# Side-chain replacements in a minibinder against Aspergillus eIF5A

A threonine on a short helix, ringed by aromatic side chains from the binder, marks this site on Aspergillus eukaryotic translation initiation factor 5A (eIF5A). The binder is a minibinder of 92 residues. All structures and changes in binding described here come from computation, not measurement.

Target sequence: MSDDEQHNQTFEQHQQHASQTYAAPVLTFRKRAHVIIRGRPCQISEISKIGTNVHLVAEDSFTGRTLSDDIESTQSVEVPNIHRNLYSLVNIDKGFLNLMTQDGTAKDDVKVPDGVLGDQIQQDFEAGKDLLITVLSAMGEEQAISVKEAPKGF

Starting binder: SELLKRAREEGLNDYDDITAVRNKEGNLEVYAIQETENPDDWIVAIFTLKDGKVYIEVYYFAAFTGTFIPLPESVVEEHREAGELLLSLAQQ

In silico complex, binder last:
Amino acid sequence: MSDDEQHNQTFEQHQQHASQTYAAPVLTFRKRAHVIIRGRPCQISEISKIGTNVHLVAEDSFTGRTLSDDIESTQSVEVPNIHRNLYSLVNIDKGFLNLMTQDGTAKDDVKVPDGVLGDQIQQDFEAGKDLLITVLSAMGEEQAISVKEAPKGF
Amino acid sequence: SELLKRAREEGLNDYDDITAVRNKEGNLEVYAIQETENPDDWIVAIFTLKDGKVYIEVYYFAAFTGTFIPLPESVVEEHREAGELLLSLAQQ
């Protein structure tokens, strides 16, 4: 009797290591949940239940592009592991942010983001401000998503 | 949903969203979601009617870790009366 392929448990990991994604029934989610749509980490902005289908509208967590998908109600969707990490900005070098964790570990592999945020980071750094950068991390991608001036004492 | 409206008419106000489906085995399942004080978290209860028996799973979704955390048996049993009502309504 093969009982392994009858893994009808509510939640199932799709990789041997629980570090990247897992699957959960589509009906367990609500708006603001993070899901994977066509290989992209997304945040759900709208869920519509139509007949036996669930229509998801979501925004790519890195590009902001709107994606949608139709999921049959008994199916599962993959869930990304999403992290937000806060760093001090030490330098900007050749288009990269030289970041430091609060315990002093260097991280230099995050690019200056495109657009308004990148411009803001550059301007504030050149003005001599002490800056904290929030980096979004999911599925091997990282992006600076916000900047703020450090409170006194950082 | 129509099931949520019917549940509210029966005095069940514990859930913010309720959906019934037939699972892949053909058994009736009801998914019931409770919002929490943290707007990124939620609780989901899953009620399954199989061979005349009611099976209950209850999970807390923690957005901080991105995981569904199974809740203890005492919490699961607090959902039993609601689950029995919902499954009964969904059979209609």

Each round makes replacements in the template, meaning the best binder so far, and compares the variant with it.

1. K24L+D40Q makes predicted binding far weaker. In the template, the binder's loop residue Lys24 rests against target Thr74, and Asp40, on another binder loop, forms a salt bridge with target Arg32. The variant cannot be placed reliably on the target, so its contacts are unknown. Both replacements remove a charge, but neither can be blamed alone. The starting binder remains the template.

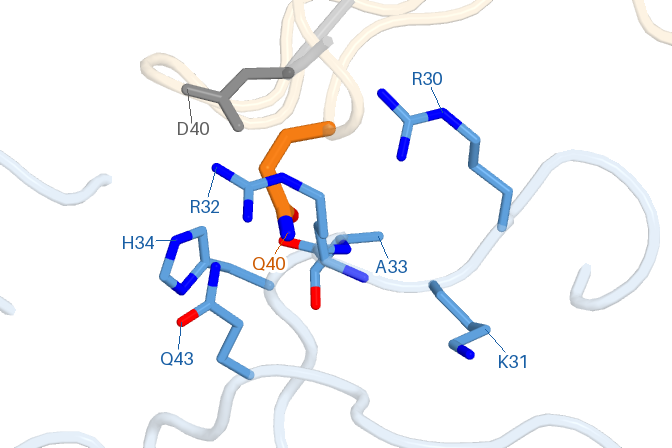
D40Q, with the variant laid onto the earlier pose, showing the old side chain in gray, the new one in orange and target residues including Arg30, Lys31 and Arg32 in blue. These views use one predicted model apiece and draw its polar contacts as dashes; the discussion ignores those that don't recur across predictions.

2. If A63G+F68H is tested, it is expected to come out ahead of the template. On the binder's fifth strand, Phe68 lies against target Phe11, Tyr22, Ala24, Thr28 and Phe29. Histidine keeps a flat ring against Phe11, Thr28 and Phe29 while adding hydrogen bonds to Tyr22 and Thr28. Binder loop position 63 has no lasting contact before or after, though glycine may let the loop bend differently. The pose also shifts, bringing binder Asp17, Tyr55 and Phe61 to target Arg30, His7 and Phe29, respectively. Either replacement could be responsible, and both enter the template.

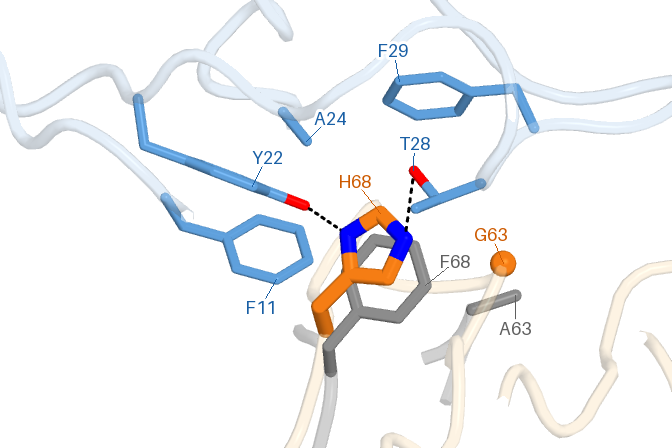
A63G+F68H with target Phe11, Tyr22, Ala24, Thr28 and Phe29.

3. In our computational screen, W42M+Y55T is predicted to weaken binding greatly. Trp42, on the binder's third strand, hydrogen-bonds to the backbone of target Thr28 and covers target Phe29, Arg30 and Ala33. Tyr55, on the fourth strand, leans on target His7. The variant yields no trustworthy pose. Methionine has neither a ring nor a side-chain hydrogen-bond donor, which is a plausible cause, but the pair does not isolate it. The template stands.

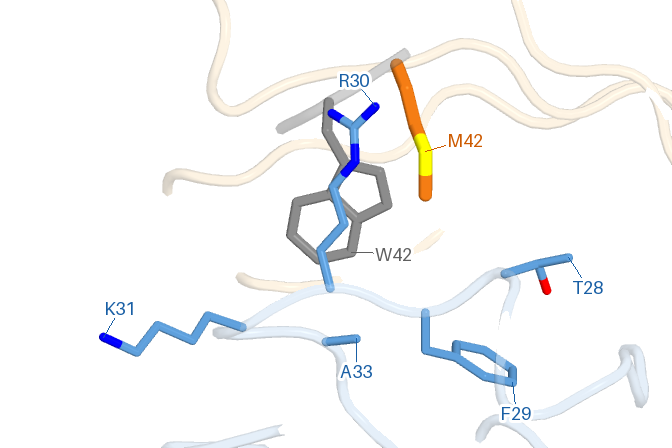
W42M with target Thr28, Phe29, Arg30 and Ala33.

4. R22E+K50L appears inconsequential for modelled binding. Position 22, on the binder's first strand, only grazes target Thr74 with either charge. On the third strand, leucine gives up the faint contact of binder Lys50 with target Gln6. Elsewhere, the salt bridge from binder Asp17 to target Arg30 disappears, as does a contact from binder Glu57 to target His7. Both replaced positions seem peripheral, and neither change is kept.

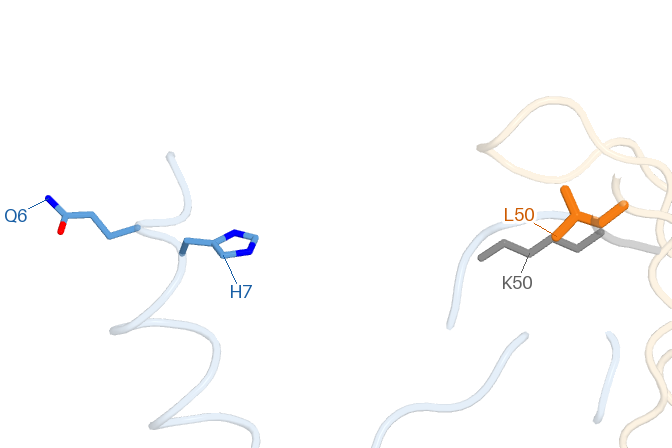
K50L with target Gln6 and His7.

5. Predicted affinity following G66N, with the template as reference, increases. Gly66, on the binder's fifth strand, offers only a backbone hydrogen bond to target Tyr22. Asparagine keeps it, adds hydrogen bonds to the backbone of target His34 and Pro80, and nestles against target His34 and Ile82. Its short amide can both donate and accept, which probably suits these exposed backbone groups. Nearby, the backbones of binder Gly63 and Thr65 gain bonds to target Arg84 and Ile82, respectively, while binder Lys24 loosens from target Thr74. G66N acts alone here, so it earns the credit and joins the template.

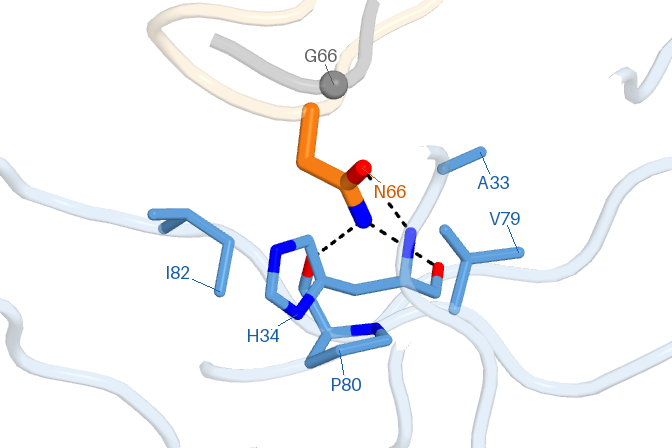
G66N with target His34, Pro80 and Ile82.

6. E29L+W42Y makes predicted binding much the same. Binder position 29, on the second strand, has no stable contact in either form. Binder Tyr42 preserves the hydrogen bond to the backbone of target Thr28, adds one to that of Arg30, and lies along target Thr28, Phe29 and Arg30. Tyrosine seems able to stand in for tryptophan as another ring bearing a donor. Binder His68 gains a bond to the target backbone, but binder Asp17 and Thr19 lose their polar links to target Lys49. The template is unchanged.

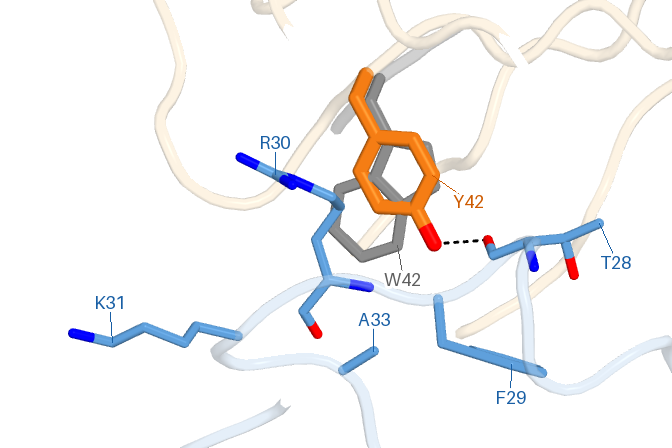
W42Y with target Thr28, Phe29, Arg30 and Ala33.

7. If V21S+T65S is tested, it is expected to finish level with the template. Val21, on the binder's first strand, sits against target Leu27 and Thr74, which the smaller serine only brushes. Binder loop position 65 bonds to target Ile82 backbone to backbone, and serine retains that link. Neither the reduced packing nor a lost bond from binder Gly63 to target Arg84 carries an evident cost. The pair is set aside.

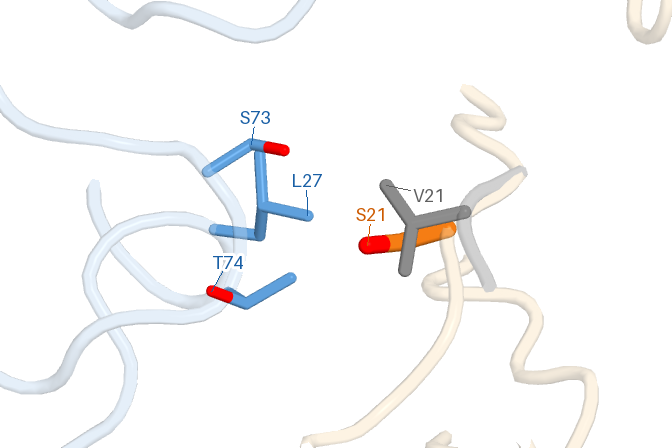
V21S with target Leu27, Ser73 and Thr74.

8. In our screen, D40A is predicted to leave binding essentially unchanged. Alanine removes the salt bridge to target Arg32, and neighbouring binder Pro39 settles against that arginine. The charge pair therefore looks dispensable, which suggests that its loss alone does not explain round 1, although the template differed then. Binder Asp40 stays.

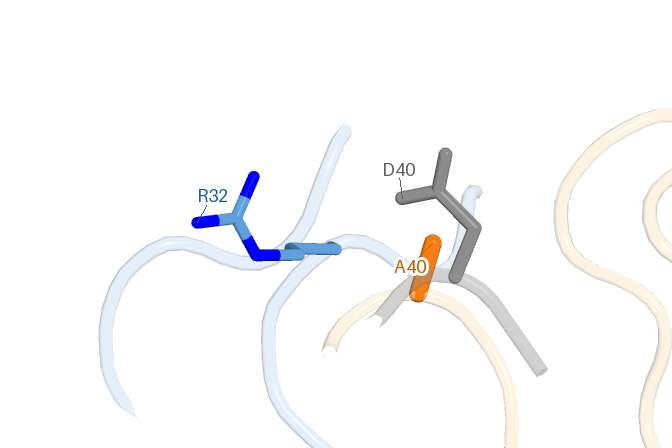
D40A with target Arg32.

9. E35F+K53R appears neutral for computed binding. Glu35, on the binder's second strand, both touches target Arg30 and pairs with its charge. Phenylalanine keeps only the packing, but aromatic rings can sit favorably against arginine, which may offset the lost salt bridge. Binder position 53, on the fourth strand, has no persistent contact either way. Neither replacement is carried forward.

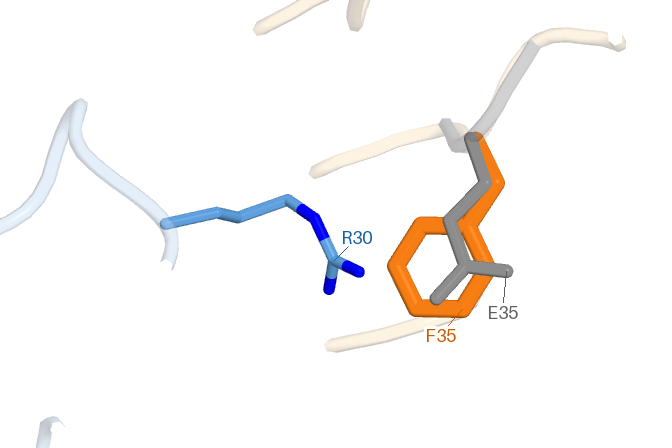
E35F with target Arg30.

10. Predicted affinity following W42Y+H68F is maintained relative to the template. Binder Tyr42 again holds the backbone of target Thr28. Binder Phe68 gives up the histidine's hydrogen bonds but packs more widely, taking in target Tyr22 and Ala24, while binder Phe61 leaves target Phe29. Histidine thus seems unnecessary in this setting, a reason not to credit it alone for round 2. The template stays as it is.

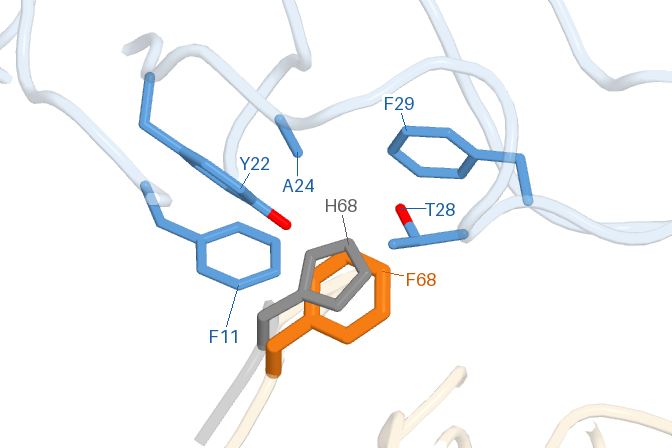
H68F with target Phe11, Tyr22, Ala24, Thr28 and Phe29.

11. K24N makes no appreciable difference to predicted binding. In this template, binder Lys24 merely skims target Thr74 and Gln75, and asparagine skims Thr74 alone. A new hydrogen bond from binder Tyr59 to the backbone of target His7 brings no clear benefit. The lysine probably contributes little at this edge, though it remains in the template.

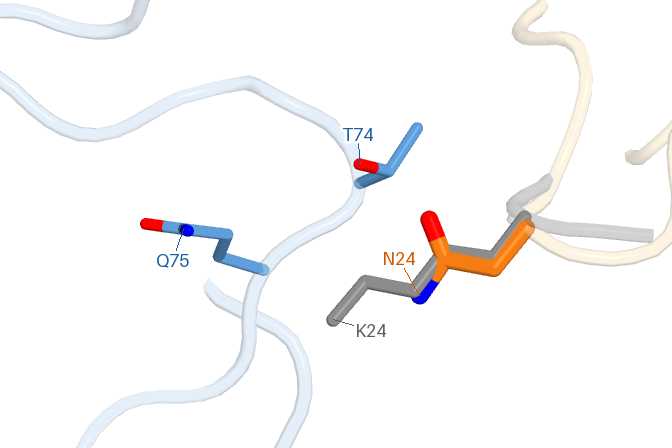
K24N with target Thr74 and Gln75.

12. If D17G+Y55F is tested, the prediction is that it will match the template. Glycine on the binder's first strand removes salt bridges to target Arg30 and Lys49, and binder Thr19 also loses its hydrogen bond to that lysine. Binder Phe55 lacks the tyrosine's contacts with target Gln6 and His7. The contacts do not explain why so much loss is tolerated, although exposed salt bridges often add little because water competes for the charges. The pair is not adopted.

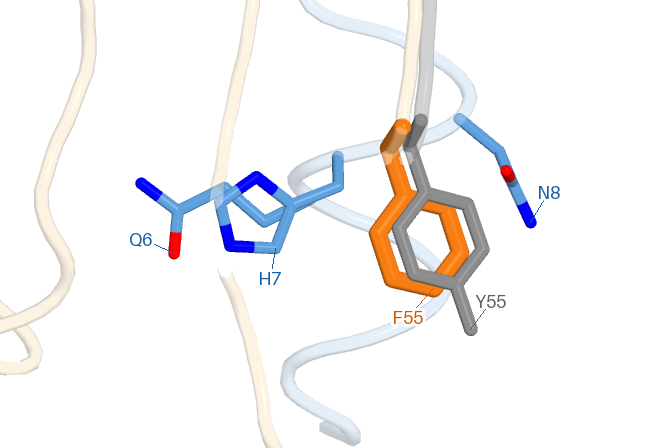
Y55F with target Gln6, His7 and Asn8.

13. Our screen predicts that N23Q leaves binding about where it is. Asn23, on the binder's first strand, scarcely reaches target Thr74, whereas the longer glutamine rests against it. As in rounds 7 and 11, adjusting contact with this target loop has little effect. The template keeps Asn23.

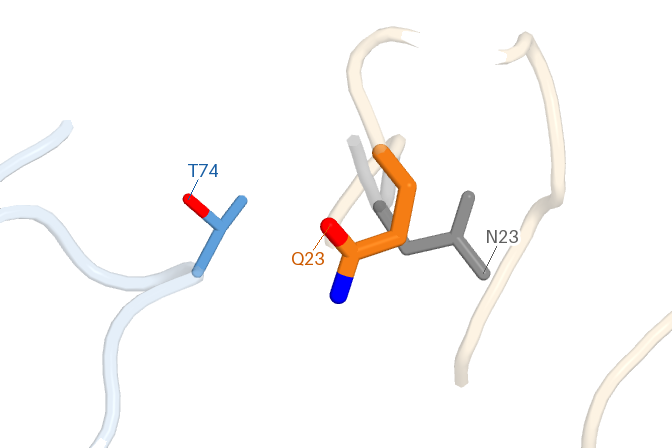
N23Q with target Thr74.

14. N66Y appears strongly detrimental to modelled binding. Tyrosine keeps the backbone bond to target Tyr22, still touches target His34 and Ile82, and even adds packing and a hydrogen bond with target Arg84. However, the bonds to the backbone of target His34 and Pro80 vanish, along with the backbone pairing of binder Thr65 with target Ile82. Binder Glu35 and Phe61 also lose their packing against target Arg30 and Phe29. The likely reading is that a bulky ring cannot reproduce the amide's close fit and disturbs its neighbours. Binder Asn66 is retained.

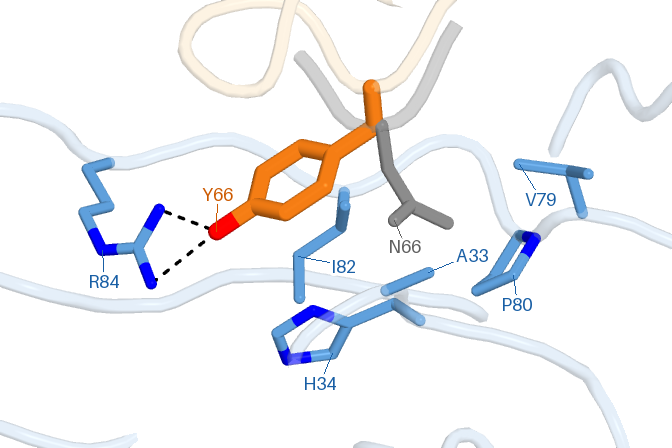
N66Y with target His34, Pro80, Ile82 and Arg84.

15. With the template as reference, computed affinity following W42Y+T48K holds steady. Binder Tyr42 bonds to the backbone of target Thr28 and Arg30, as in round 6, while position 48 on the same strand has no regular target partner before or after. Tyrosine is tolerated in each pairing tried, which supports the inference that a ring with a donor suits position 42. The template is again left alone.

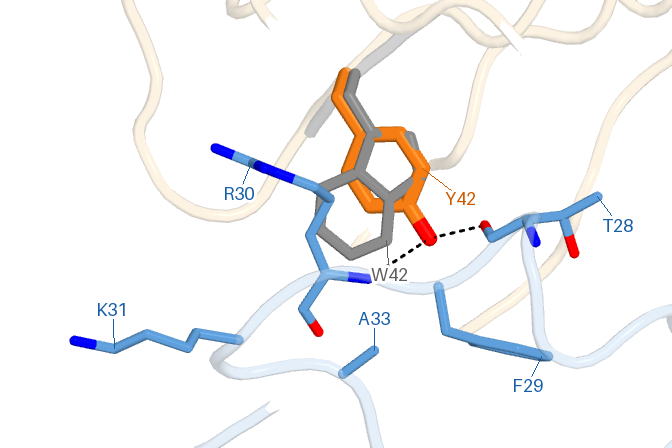
W42Y with target Thr28, Phe29, Arg30 and Lys31.

16. Y55E makes predicted binding neither clearly stronger nor weaker. Glutamate abandons target Gln6 and His7, and the bond from binder Gly63 to target Arg84 lapses. Together with round 12, this suggests that binder Tyr55 is dispensable and points to W42M as the likelier cause of the drop in round 3. Y55E is not kept.

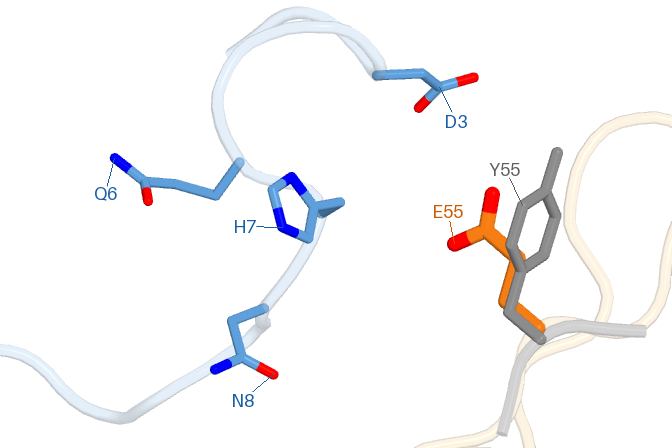
Y55E with target Asp3, Gln6, His7 and Asn8.

17. If T65E+H68F is tested, it is predicted to run even with the template. Binder Glu65 loses the backbone pairing with target Ile82 and keeps only a glancing contact, so losing that bond is probably not enough to explain round 14. Binder Phe68 again trades hydrogen bonds for broader packing, and binder Phe61 again leaves target Phe29. Neither replacement enters the template.

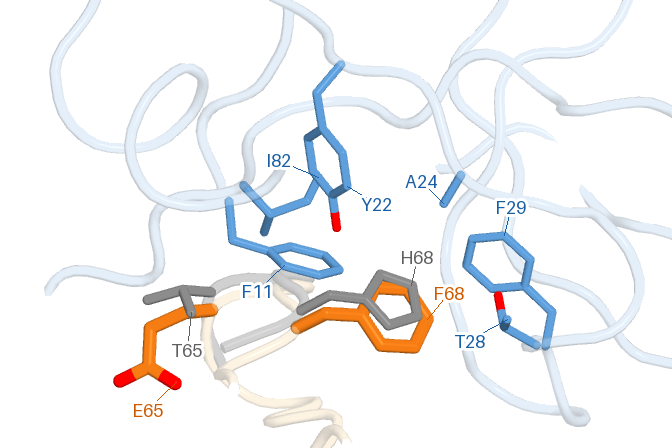
T65E+H68F with target Phe11, Tyr22, Thr28, Phe29 and Ile82.

The best design in the series is the template established in round 5, carrying A63G+G66N+F68H. Its predicted binding ranks far above that of the starting binder, and its interface is modelled with confidence.

Final binder: SELLKRAREEGLNDYDDITAVRNKEGNLEVYAIQETENPDDWIVAIFTLKDGKVYIEVYYFAGFTNTHIPLPESVVEEHREAGELLLSLAQQ

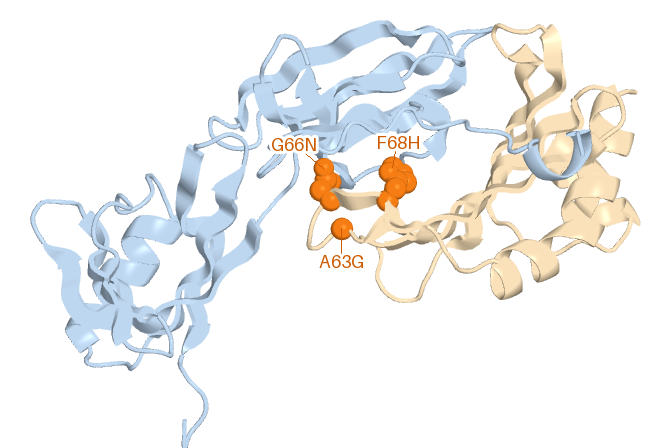
The whole final complex, with the target in pale blue, the binder in pale orange and side chains that differ from the start as orange spheres.

For this target, the predictions favor aromatic side chains around target Thr28 and Phe29, backed by hydrogen bonds to exposed target backbone. Binder position 42 does well with a ring bearing a donor, either tryptophan or tyrosine. Position 68 accepts histidine or phenylalanine against target Phe11, Tyr22 and Thr28. The clearest preference is for asparagine at binder position 66, reaching the backbone of target His34 and Pro80. Glycine at binder position 63 may help, though its effect is never isolated. Binder Tyr31, Val44 and Tyr59 provide further packing, but their preferences are untested.

The predictions argue against a bulky tyrosine at binder position 66 and, less directly, against methionine at position 42. K24L+D40Q is also best avoided, for reasons that remain unclear. Otherwise, they show little reward for tuning salt bridges to target Arg30, Arg32 and Lys49, or outer contacts with target Gln6, His7 and Thr74.